Designing a nanobody for a greasy loop with acidic neighbours

How does a binder cover a nonpolar patch when the residues around it carry charge? The HalOD1 output domain-containing protein from Salinigranum poses that problem. Its site centres on a phenylalanine in a loop, with acidic side chains on one side and a helix bearing a lysine on the other. The binder needs nonpolar surface for the first, positive or neutral polar groups for the second, and a negative charge for the third. Every structure and every ranking described here is computed, and none has been measured at the bench.

Target sequence: MNTTGTAHVRQDDTVLVTRSFTDEQPSKSILHAFAELDVDLFGTEELLADVVDPDALDELLRTADGRIRASMVLWDHPVVVTSDVVRVFDPATDGE

Starting nanobody: QVQLVESGGGSVQAGGSLRLSCAASGYTDGILAMAWFRQAPGKGDERVAVIVPESGRTNYADSVKGRFTISQDNAKNTVYLQMNSLKPEDTALYYCASLSFDRNDRPVDNWGQGTQVTVSS

The predicted pose of the binder on its target:
Amino acid sequence: MNTTGTAHVRQDDTVLVTRSFTDEQPSKSILHAFAELDVDLFGTEELLADVVDPDALDELLRTADGRIRASMVLWDHPVVVTSDVVRVFDPATDGE
Amino acid sequence: QVQLVESGGGSVQAGGSLRLSCAASGYTDGILAMAWFRQAPGKGDERVAVIVPESGRTNYADSVKGRFTISQDNAKNTVYLQMNSLKPEDTALYYCASLSFDRNDRPVDNWGQGTQVTVSS
């Protein structure tokens, strides 16, 4: 093993998209955020509804008034969403 | 509900140019992204170009980078594909698609019927 592959690379900025929103449902904001990525969303079978009920997510986050964040994985990307922000992160590197 | 109608297809010689248009109508306020796809005989569908109307961001398939340009005309809800330096392998049915929210805020794809492009050597 050569030593050029240093283990102390501390790139903790894995966020690909941050989208702030105010008058938009969180479920819609998630899709807007993914539209900014080079992910093929057309004709895919993976939908937000396969992961969580979008209406239930929107209601939960609306009534939580910023005190709850939801985490999920969509299109191989971790996603964190609150009532006013969505962050989409780099895909998991797990080969399984 | 979004309806998509393509136009501008035709036959050209290699090296030529064509400009395709995709007119969107109906409930267009919810459009997230517009794309051009193509299907050549005996091949699967290829996403050629994408535009995100909100940001103006575009993406292209490697096979067309530098030759094709996607653009939009906000006044007409129209998306264009300018195709330059056309090659015989660009021969295909070209169709546009939208990813949009319907009136119930549900994500839907809408697909046009396509316009044929034929490039002769």
């Amino acid at each position: 093993m050569n030593t050029t592959g240093t283990a102390h690379v501390r790139q903790d900025d894995t966020v690909l998209v941050t989208r702030s929103f105010t008058d938009e449902q969180p479920s819609k904001s998630i899709l807007h955020a993914f539209a900014e990525l080079d992910v093929d969303l057309f004709g895919t079978e993976e939908l937000l509804a396969d992961v969580v009920d979008p209406d239930a997510l929107d209601e939960l986050l609306r009534t939580a008034d910023g005190r709850i964040r939801a985490s999920m994985v969509l299109w191989d990307h971790p996603v964190v969403v609150t009532s006013d922000v969505v962050r989409v992160f780099d895909p998991a590197t797990d080969g399984e | 509900q979004v309806q998509l109608v393509e136009s501008g297809g035709g036959s050209v010689q290699a090296g030529g140019s064509l400009r395709l248009s995709c007119a969107a109508s109906g409930y267009t306020d919810g459009i997230l992204a517009m794309a051009w796809f193509r299907q050549a005989p005996g091949k699967g569908d290829e996403r050629v170009a994408v535009i995100v109307p909100e940001s103006g961001r575009t993406n292209y398939a490697d096979s067309v980078k530098g030759r094709f340009t996607i653009s939009q005309d906000n006044a007409k809800n129209t998306v264009y594909l300018q195709m330059n330096s056309l090659k015989p392998e660009d021969t295909a049915l070209y169709y546009c698609a939208s990813l949009s929210f319907d009136r119930n805020d549900r994500p839907v794809d809408n697909w046009g019927q396509g316009t044929q492009v034929t490039v002769s050597s």

Residues are numbered sequentially along each chain, not by an antibody scheme. In the starting model, binder residues A33, A35, F37, A97, L99 and W111 all meet target F42. Binder R47 forms a salt bridge with target D38, and binder D105 forms one with target K28. Each design below is compared with the incumbent, the best design so far.

1. Can the CDR3 loop take S98D, L99G and F101I together? In the starting design S98 only grazes target F42, L99 covers L41 and F42, and F101 rests against K28 and L31.
Result: this design ranks far lower, so the start remains the incumbent. G99 keeps only a trace of contact with F42, and I101 little with L31. The pose shifts, and D105 loses its salt bridge with K28, although D29 gains one. A likely factor is that glycine has no side chain to cover the nonpolar patch.

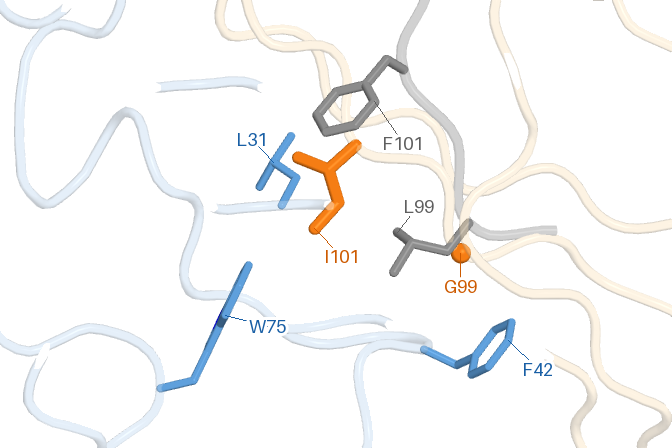
F101I and L99G near target L31, F42 and W75, with the old side chains gray, the new ones orange and the target's residues blue. The close-ups each come from a single predicted structure, whose polar contacts are dashed; the text counts only contacts that most of the models share.

2. What happens in CDR1 with D29S and A33Q? D29 has no lasting contact with the target, while the small A33 sits against F42.
Result: the design ranks higher, and both substitutions carry forward. Q33 still touches F42, and its side chain now hydrogen-bonds to the backbone of A35. The longer polar side chain probably helps by adding that bond without giving up F42, though D29S could contribute too.

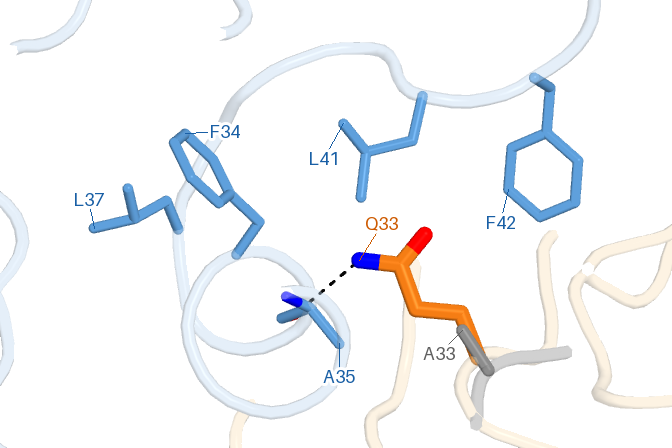
A33Q near target F34, A35, L37, L41 and F42.

3. Do E54T in CDR2 and R103P and D109T in CDR3 suit the site? E54 pairs with target R19 but also lies near the like-charged E36. R103 has no lasting contact, and D109 touches F42 and hydrogen-bonds to the backbone of G43.
Result: up again, and all three substitutions join the incumbent. T54 lies lightly against E36, and P103 finds no steady partner. T109 keeps both of its predecessor's contacts and adds a backbone hydrogen bond to E45. Relief of the charge repulsion at E36 may be part of the gain, but the three changes are not separated.

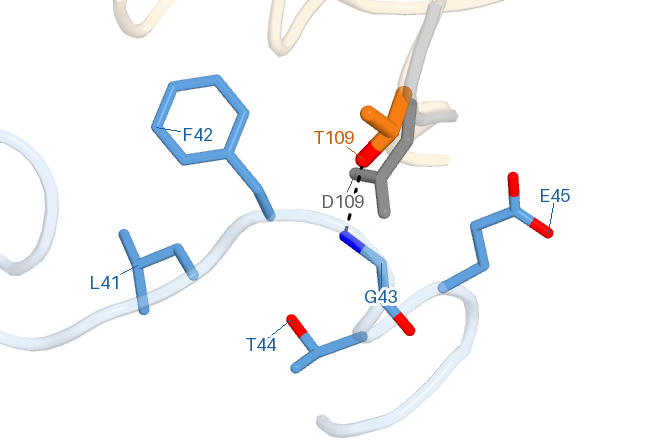
D109T near target L41, F42, G43, T44 and E45.

4. Could N59Q, A97Y and D105I extend the contact surface? N59 in CDR2 touches D38. In CDR3, A97 touches F42, and D105 both touches K28 and forms a salt bridge with it.
Result: the ranking falls far below the incumbent, which stands. The model does not settle on a trustworthy pose, so the new contacts cannot be read. One plausible cost is that isoleucine carries no charge to pair with K28.

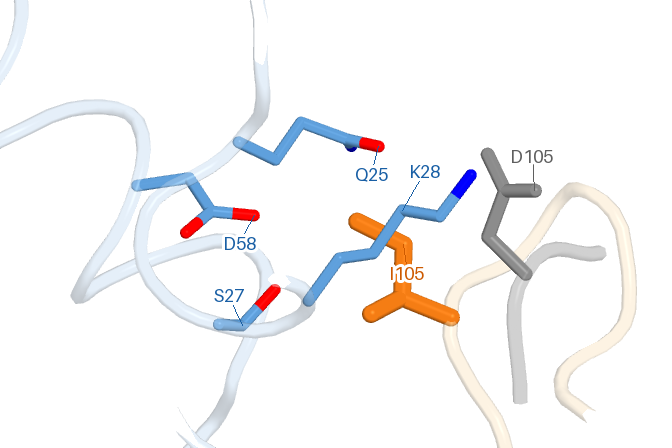
D105I, laid onto the earlier design's pose, near target Q25, S27, K28 and D58.

5. Do T58A in CDR2 and N104F in CDR3 matter, given that neither T58 nor N104 has a lasting contact with the target?
Result: they do, and the design ranks far lower. A58 and F104 make no steady contact either, but losses appear elsewhere: S29 to K28, R47 to D40 and R106 to D55. The incumbent is kept. A large nonpolar phenylalanine with no target partner is a plausible liability.

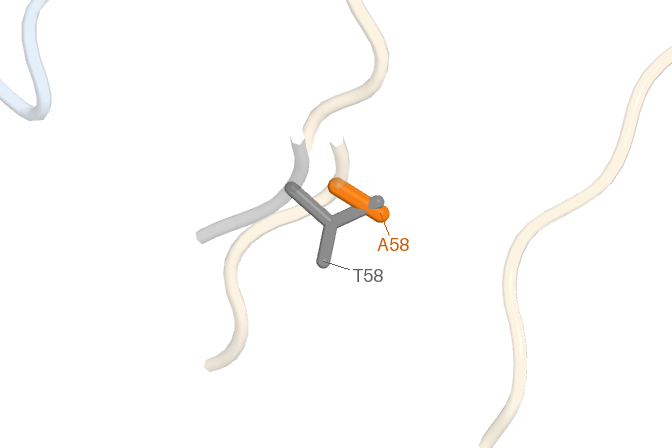
T58A, with no target residue close enough to be drawn.

6. Does adding S98G to T58A and N104F change the picture? S98 only grazes F42, and the other two old residues have no steady contact.
Result: again far lower, with no change of incumbent. G98 touches F42 as slightly as serine did. The pose shifts, so that V50 meets F42, F101 meets W75 and R106 meets L47, while R47 loses its bonds to V39 and D40. The unpartnered F104 is again a reasonable suspect.

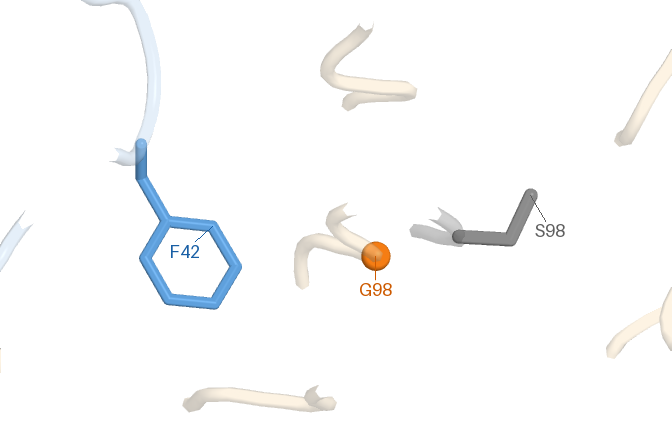
S98G near target F42.

7. How does the site respond to V52G in CDR2 with S98I in CDR3? V52 rests against E36, and S98 grazes F42.
Result: a large drop, and the incumbent holds. G52 has no lasting contact, I98 adds nothing beyond the old light touch, and R47 loses its salt bridge with D38. Glycine's missing side chain probably explains the lost contact with E36, but the share of each substitution is unknown.

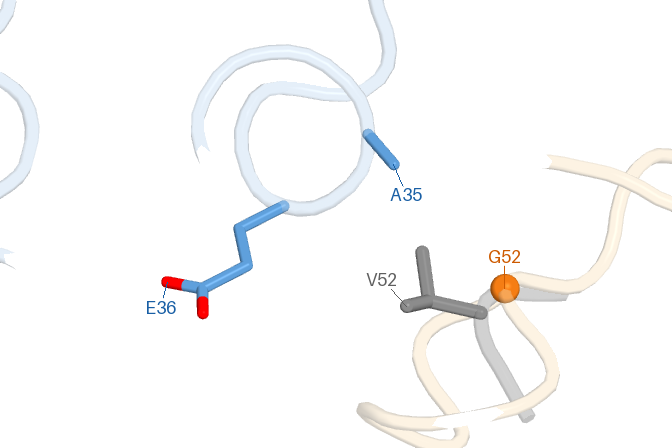
V52G near target A35 and E36.

8. Can S55A, F101M and P107R be combined? S55 in CDR2 hydrogen-bonds to E36. In CDR3, F101 touches K28, L31 and H32, and P107 touches L31.
Result: the trio ranks far lower and is set aside. R107 gains hydrogen bonds to the backbone of L41 and T44 and reaches W75, and M101 still meets K28 and L31. A55, however, has no lasting contact. Alanine lacks the hydroxyl that bonded E36, which may outweigh what arginine adds.

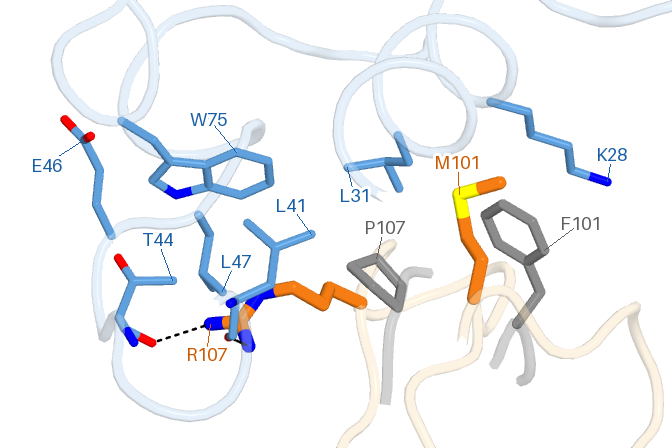
P107R and F101M near target K28, L31, L41, T44, E46, L47 and W75.

9. What do L32T in CDR1 and L99Y and R106P in CDR3 bring? L32 touches L31, H32 and A35, and L99 covers L41 and F42. R106 meets P54 and forms a salt bridge with D55.
Result: far below the incumbent, which is unchanged. Y99 keeps L41 and F42 and adds a hydrogen bond to T44, yet T32 makes only faint contact and P106 moves to L47. Proline has no charge to pair with D55, and R47 also loses its salt bridge with D40, so weaker charge pairing may contribute.

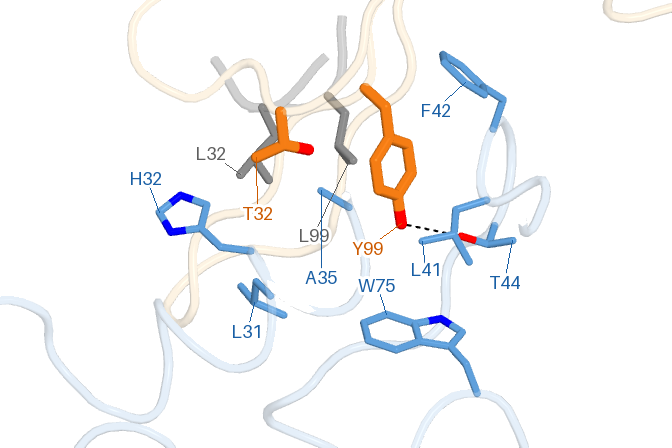
L99Y and L32T near target L31, H32, A35, L41, F42, T44 and W75.

10. What if T58A and S98G are paired with P53R instead of N104F? P53 and T58 in CDR2 have no lasting contact, and S98 grazes F42.
Result: this design ranks higher, and P53R, T58A and S98G all carry forward. None of the three new residues gains a notable contact of its own. Elsewhere T54 hydrogen-bonds to E36, Q33 bonds to the backbone of L37 and V50 meets F42, while L32 loses L31 and H32. Set beside design 6, the outcome casts doubt on N104F, unless P53R is compensating for the other two.

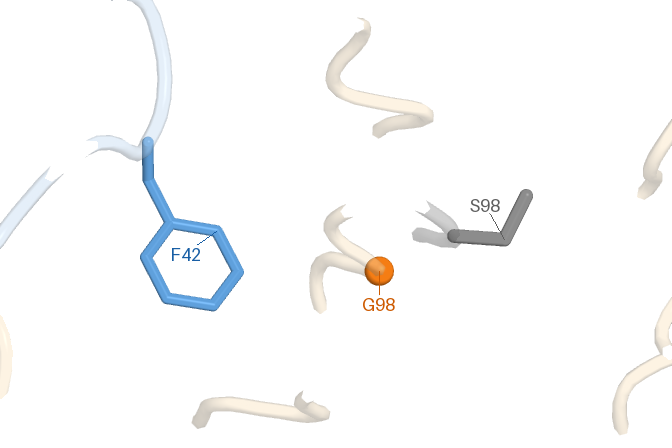
S98G near target F42.

11. Can F101T and D105G trim CDR3? In the incumbent F101 touches L31 and W75, and D105 touches K28 and L31 while forming a salt bridge with K28.
Result: much lower, so neither is kept. T101 now meets K28 instead, and G105 only skims S27, K28 and L31. The loss of the charge that paired with K28 is a likely contributor, alongside the loss of an aromatic side chain.

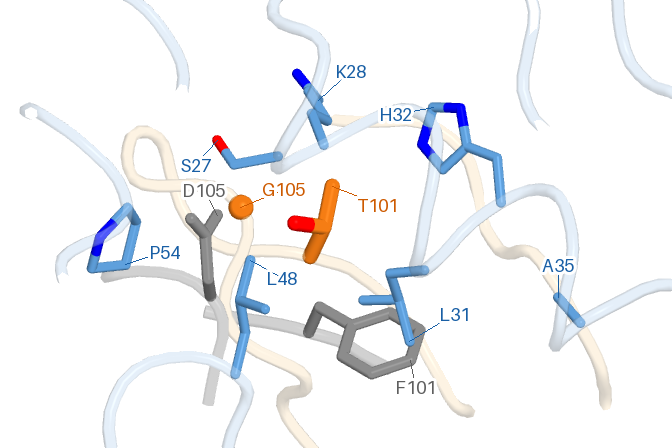
D105G and F101T near target S27, K28, L31, H32, A35, L48 and P54.

12. Is there room for N59R, F101M and T109Y? N59 touches D38, and F101 touches L31 and W75. T109 touches F42 and hydrogen-bonds to the backbone of G43.
Result: the ranking is far lower and the incumbent stays. No reliable pose emerges, so contacts cannot explain the fall. Tyrosine's much greater size than threonine's is one possible difficulty.

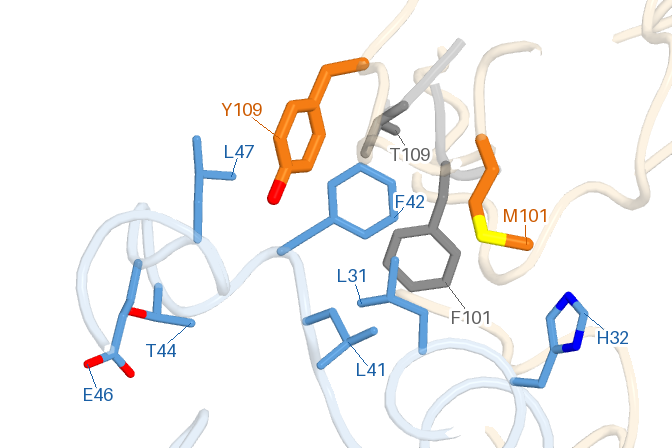
F101M and T109Y near target L31, H32, L41, F42, T44, E46 and L47.

13. Would F101L and D105W make a better nonpolar tip? F101 spans L31 and W75, and D105 pairs with K28 while touching L31.
Result: they leave the design far lower, and the incumbent continues. L101 keeps L31 but not W75, and W105 touches K28 without a salt bridge. Tryptophan supplies bulk but no negative charge, which probably matters beside a lysine.

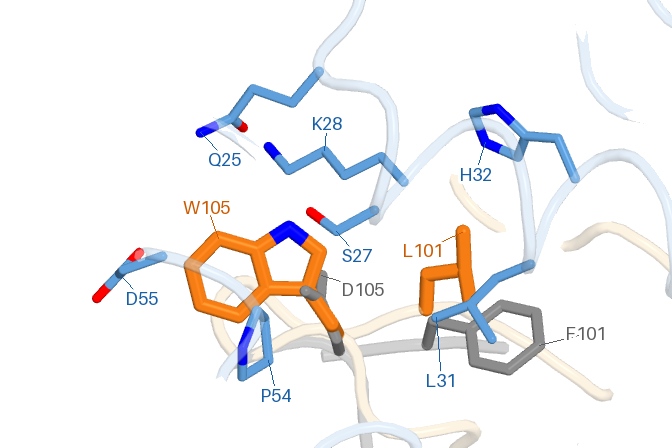
D105W and F101L near target Q25, S27, K28, L31, H32, P54 and D55.

14. How do the conservative T54S and the charged T109D fare? T54 hydrogen-bonds to E36, and T109 touches F42 and bonds to the backbone of G43.
Result: the pair ranks far lower and is dropped. S54 and D109 reproduce the old contacts, so the substituted positions do not explain the size of the fall. R47 and V50 do lose their contacts with F42, but the cause is unclear.

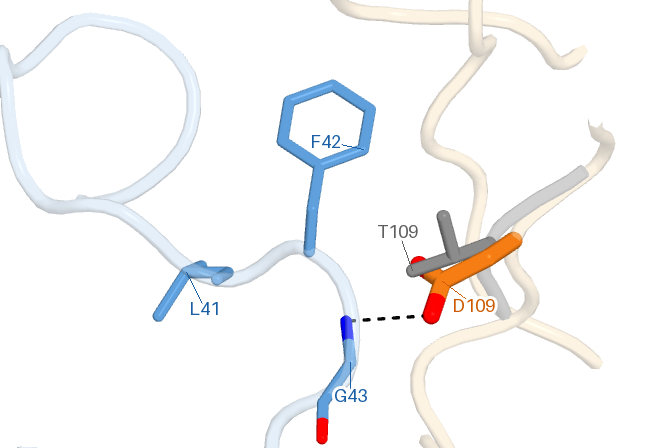
T109D near target L41, F42 and G43.

15. Can T54S, F101W and T109L improve the surface? The old residues bond E36, cover L31 and W75, and hold F42 and the backbone of G43, respectively.
Result: far lower once more, with the incumbent retained. The modelled pose is too uncertain to read contacts from. Leucine's side chain cannot hydrogen-bond to G43 as threonine's does, which may be part of the problem.

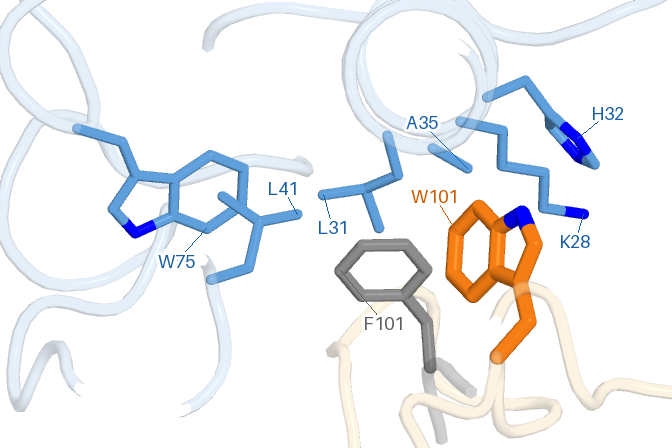
F101W near target K28, L31, H32, A35, L41 and W75.

16. Does N59R help alongside P103L and P107D? N59 touches D38, P103 makes a backbone hydrogen bond to K28, and P107 touches T44 and W75.
Result: the design ranks far lower despite a gain in CDR2. R59 forms a salt bridge with D38 and bonds to the backbone of E36 and L37. But L103 barely meets P54, D107 has no steady contact, and the incumbent remains. The charged aspartate is probably a poor substitute for proline beside nonpolar W75.

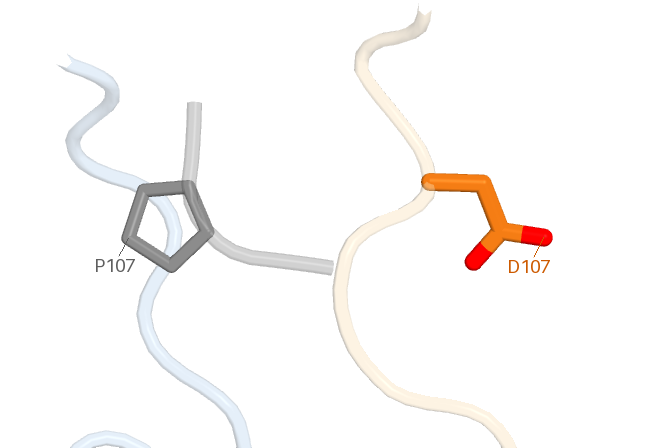
P107D, with the old binder laid onto the new pose and no target residue close enough to be drawn.

17. What about more nonpolar choices, A35L, V52P and T109V? A35 touches F42, V52 touches E36, and T109 meets F42 and hydrogen-bonds to the backbone of G43.
Result: a far lower rank, and no change to the incumbent. L35 and P52 keep their predecessors' contacts, but V109 keeps only F42. Valine has no polar group to replace the bond to G43, a likely part of the cost.

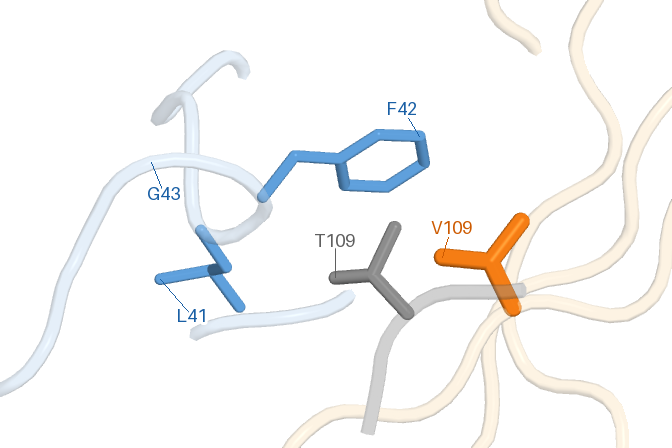
T109V near target L41, F42 and G43.

18. Can G98N and L99T make this part of CDR3 more polar? G98 grazes F42, and L99 covers L41 and F42.
Result: they rank far below the incumbent. Both new residues touch the same target residues as before, while R47 loses D40 and P103 loses its backbone bond to K28. Threonine is smaller and more polar than leucine, so it may cover the nonpolar patch less well.

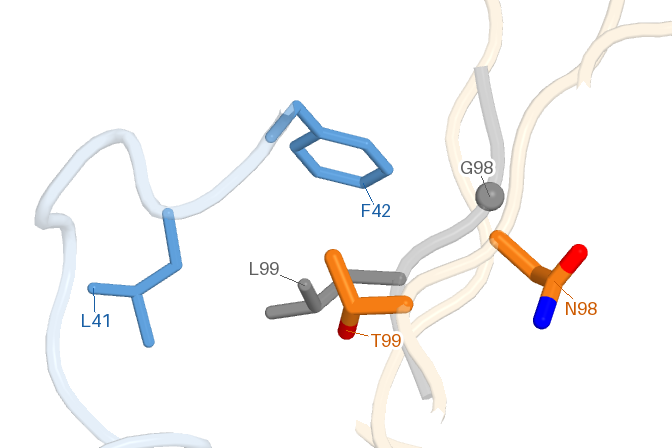
L99T and G98N near target L41 and F42.

The overall best is therefore the design from trial 10, which ranks far higher than the start. It carries D29S, A33Q, P53R, E54T, T58A, S98G, R103P and D109T.

Final nanobody: QVQLVESGGGSVQAGGSLRLSCAASGYTSGILQMAWFRQAPGKGDERVAVIVRTSGRANYADSVKGRFTISQDNAKNTVYLQMNSLKPEDTALYYCAGLSFDPNDRPVTNWGQGTQVTVSS

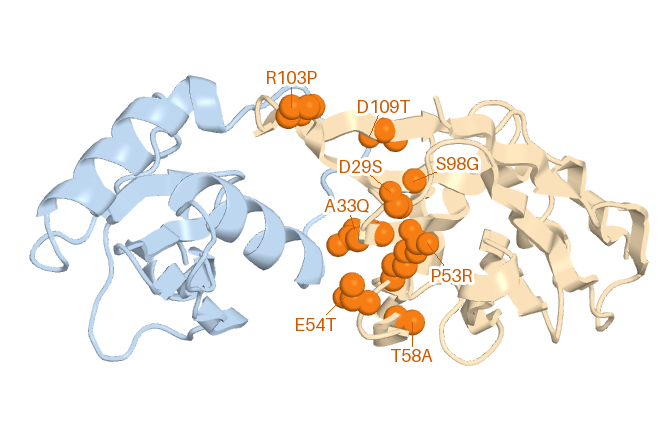
The whole final complex, with the target pale blue, the binder pale orange and the side chains that differ from the start shown as orange spheres.

What does this target want from a binder? The predictions favor a nonpolar centre around F42, with A35, F37, A97, L99 and W111 in place. Glycine, tyrosine and threonine at 99 all appear in designs that fall, as does every replacement tried for F101, which spans L31 and W75. Those substitutions always came in combination, so the evidence is suggestive.

Around that centre, polarity should match the neighbour. Position 105 favors a negative charge facing K28; isoleucine, glycine and tryptophan there all accompany large drops. R47 supplies positive charge to D38. Near E36, a neutral hydrogen-bonding residue such as T54 looks preferable to glutamate, and S55 seems worth keeping.

Glutamine at 33 and threonine at 109 combine contact with F42 and a side-chain hydrogen bond to the target's backbone. At 109, aspartate keeps those contacts yet sits in a design that falls, so the contacts alone do not settle the choice.

Avoid adding a large nonpolar residue where it has no partner, as with N104F, and do not count on one new salt bridge, as with N59R, to repay losses elsewhere. P107 is best left alone on present evidence. The benefits of P53R, T58A and S98G remain unseparated, and testing them singly would be a useful next step.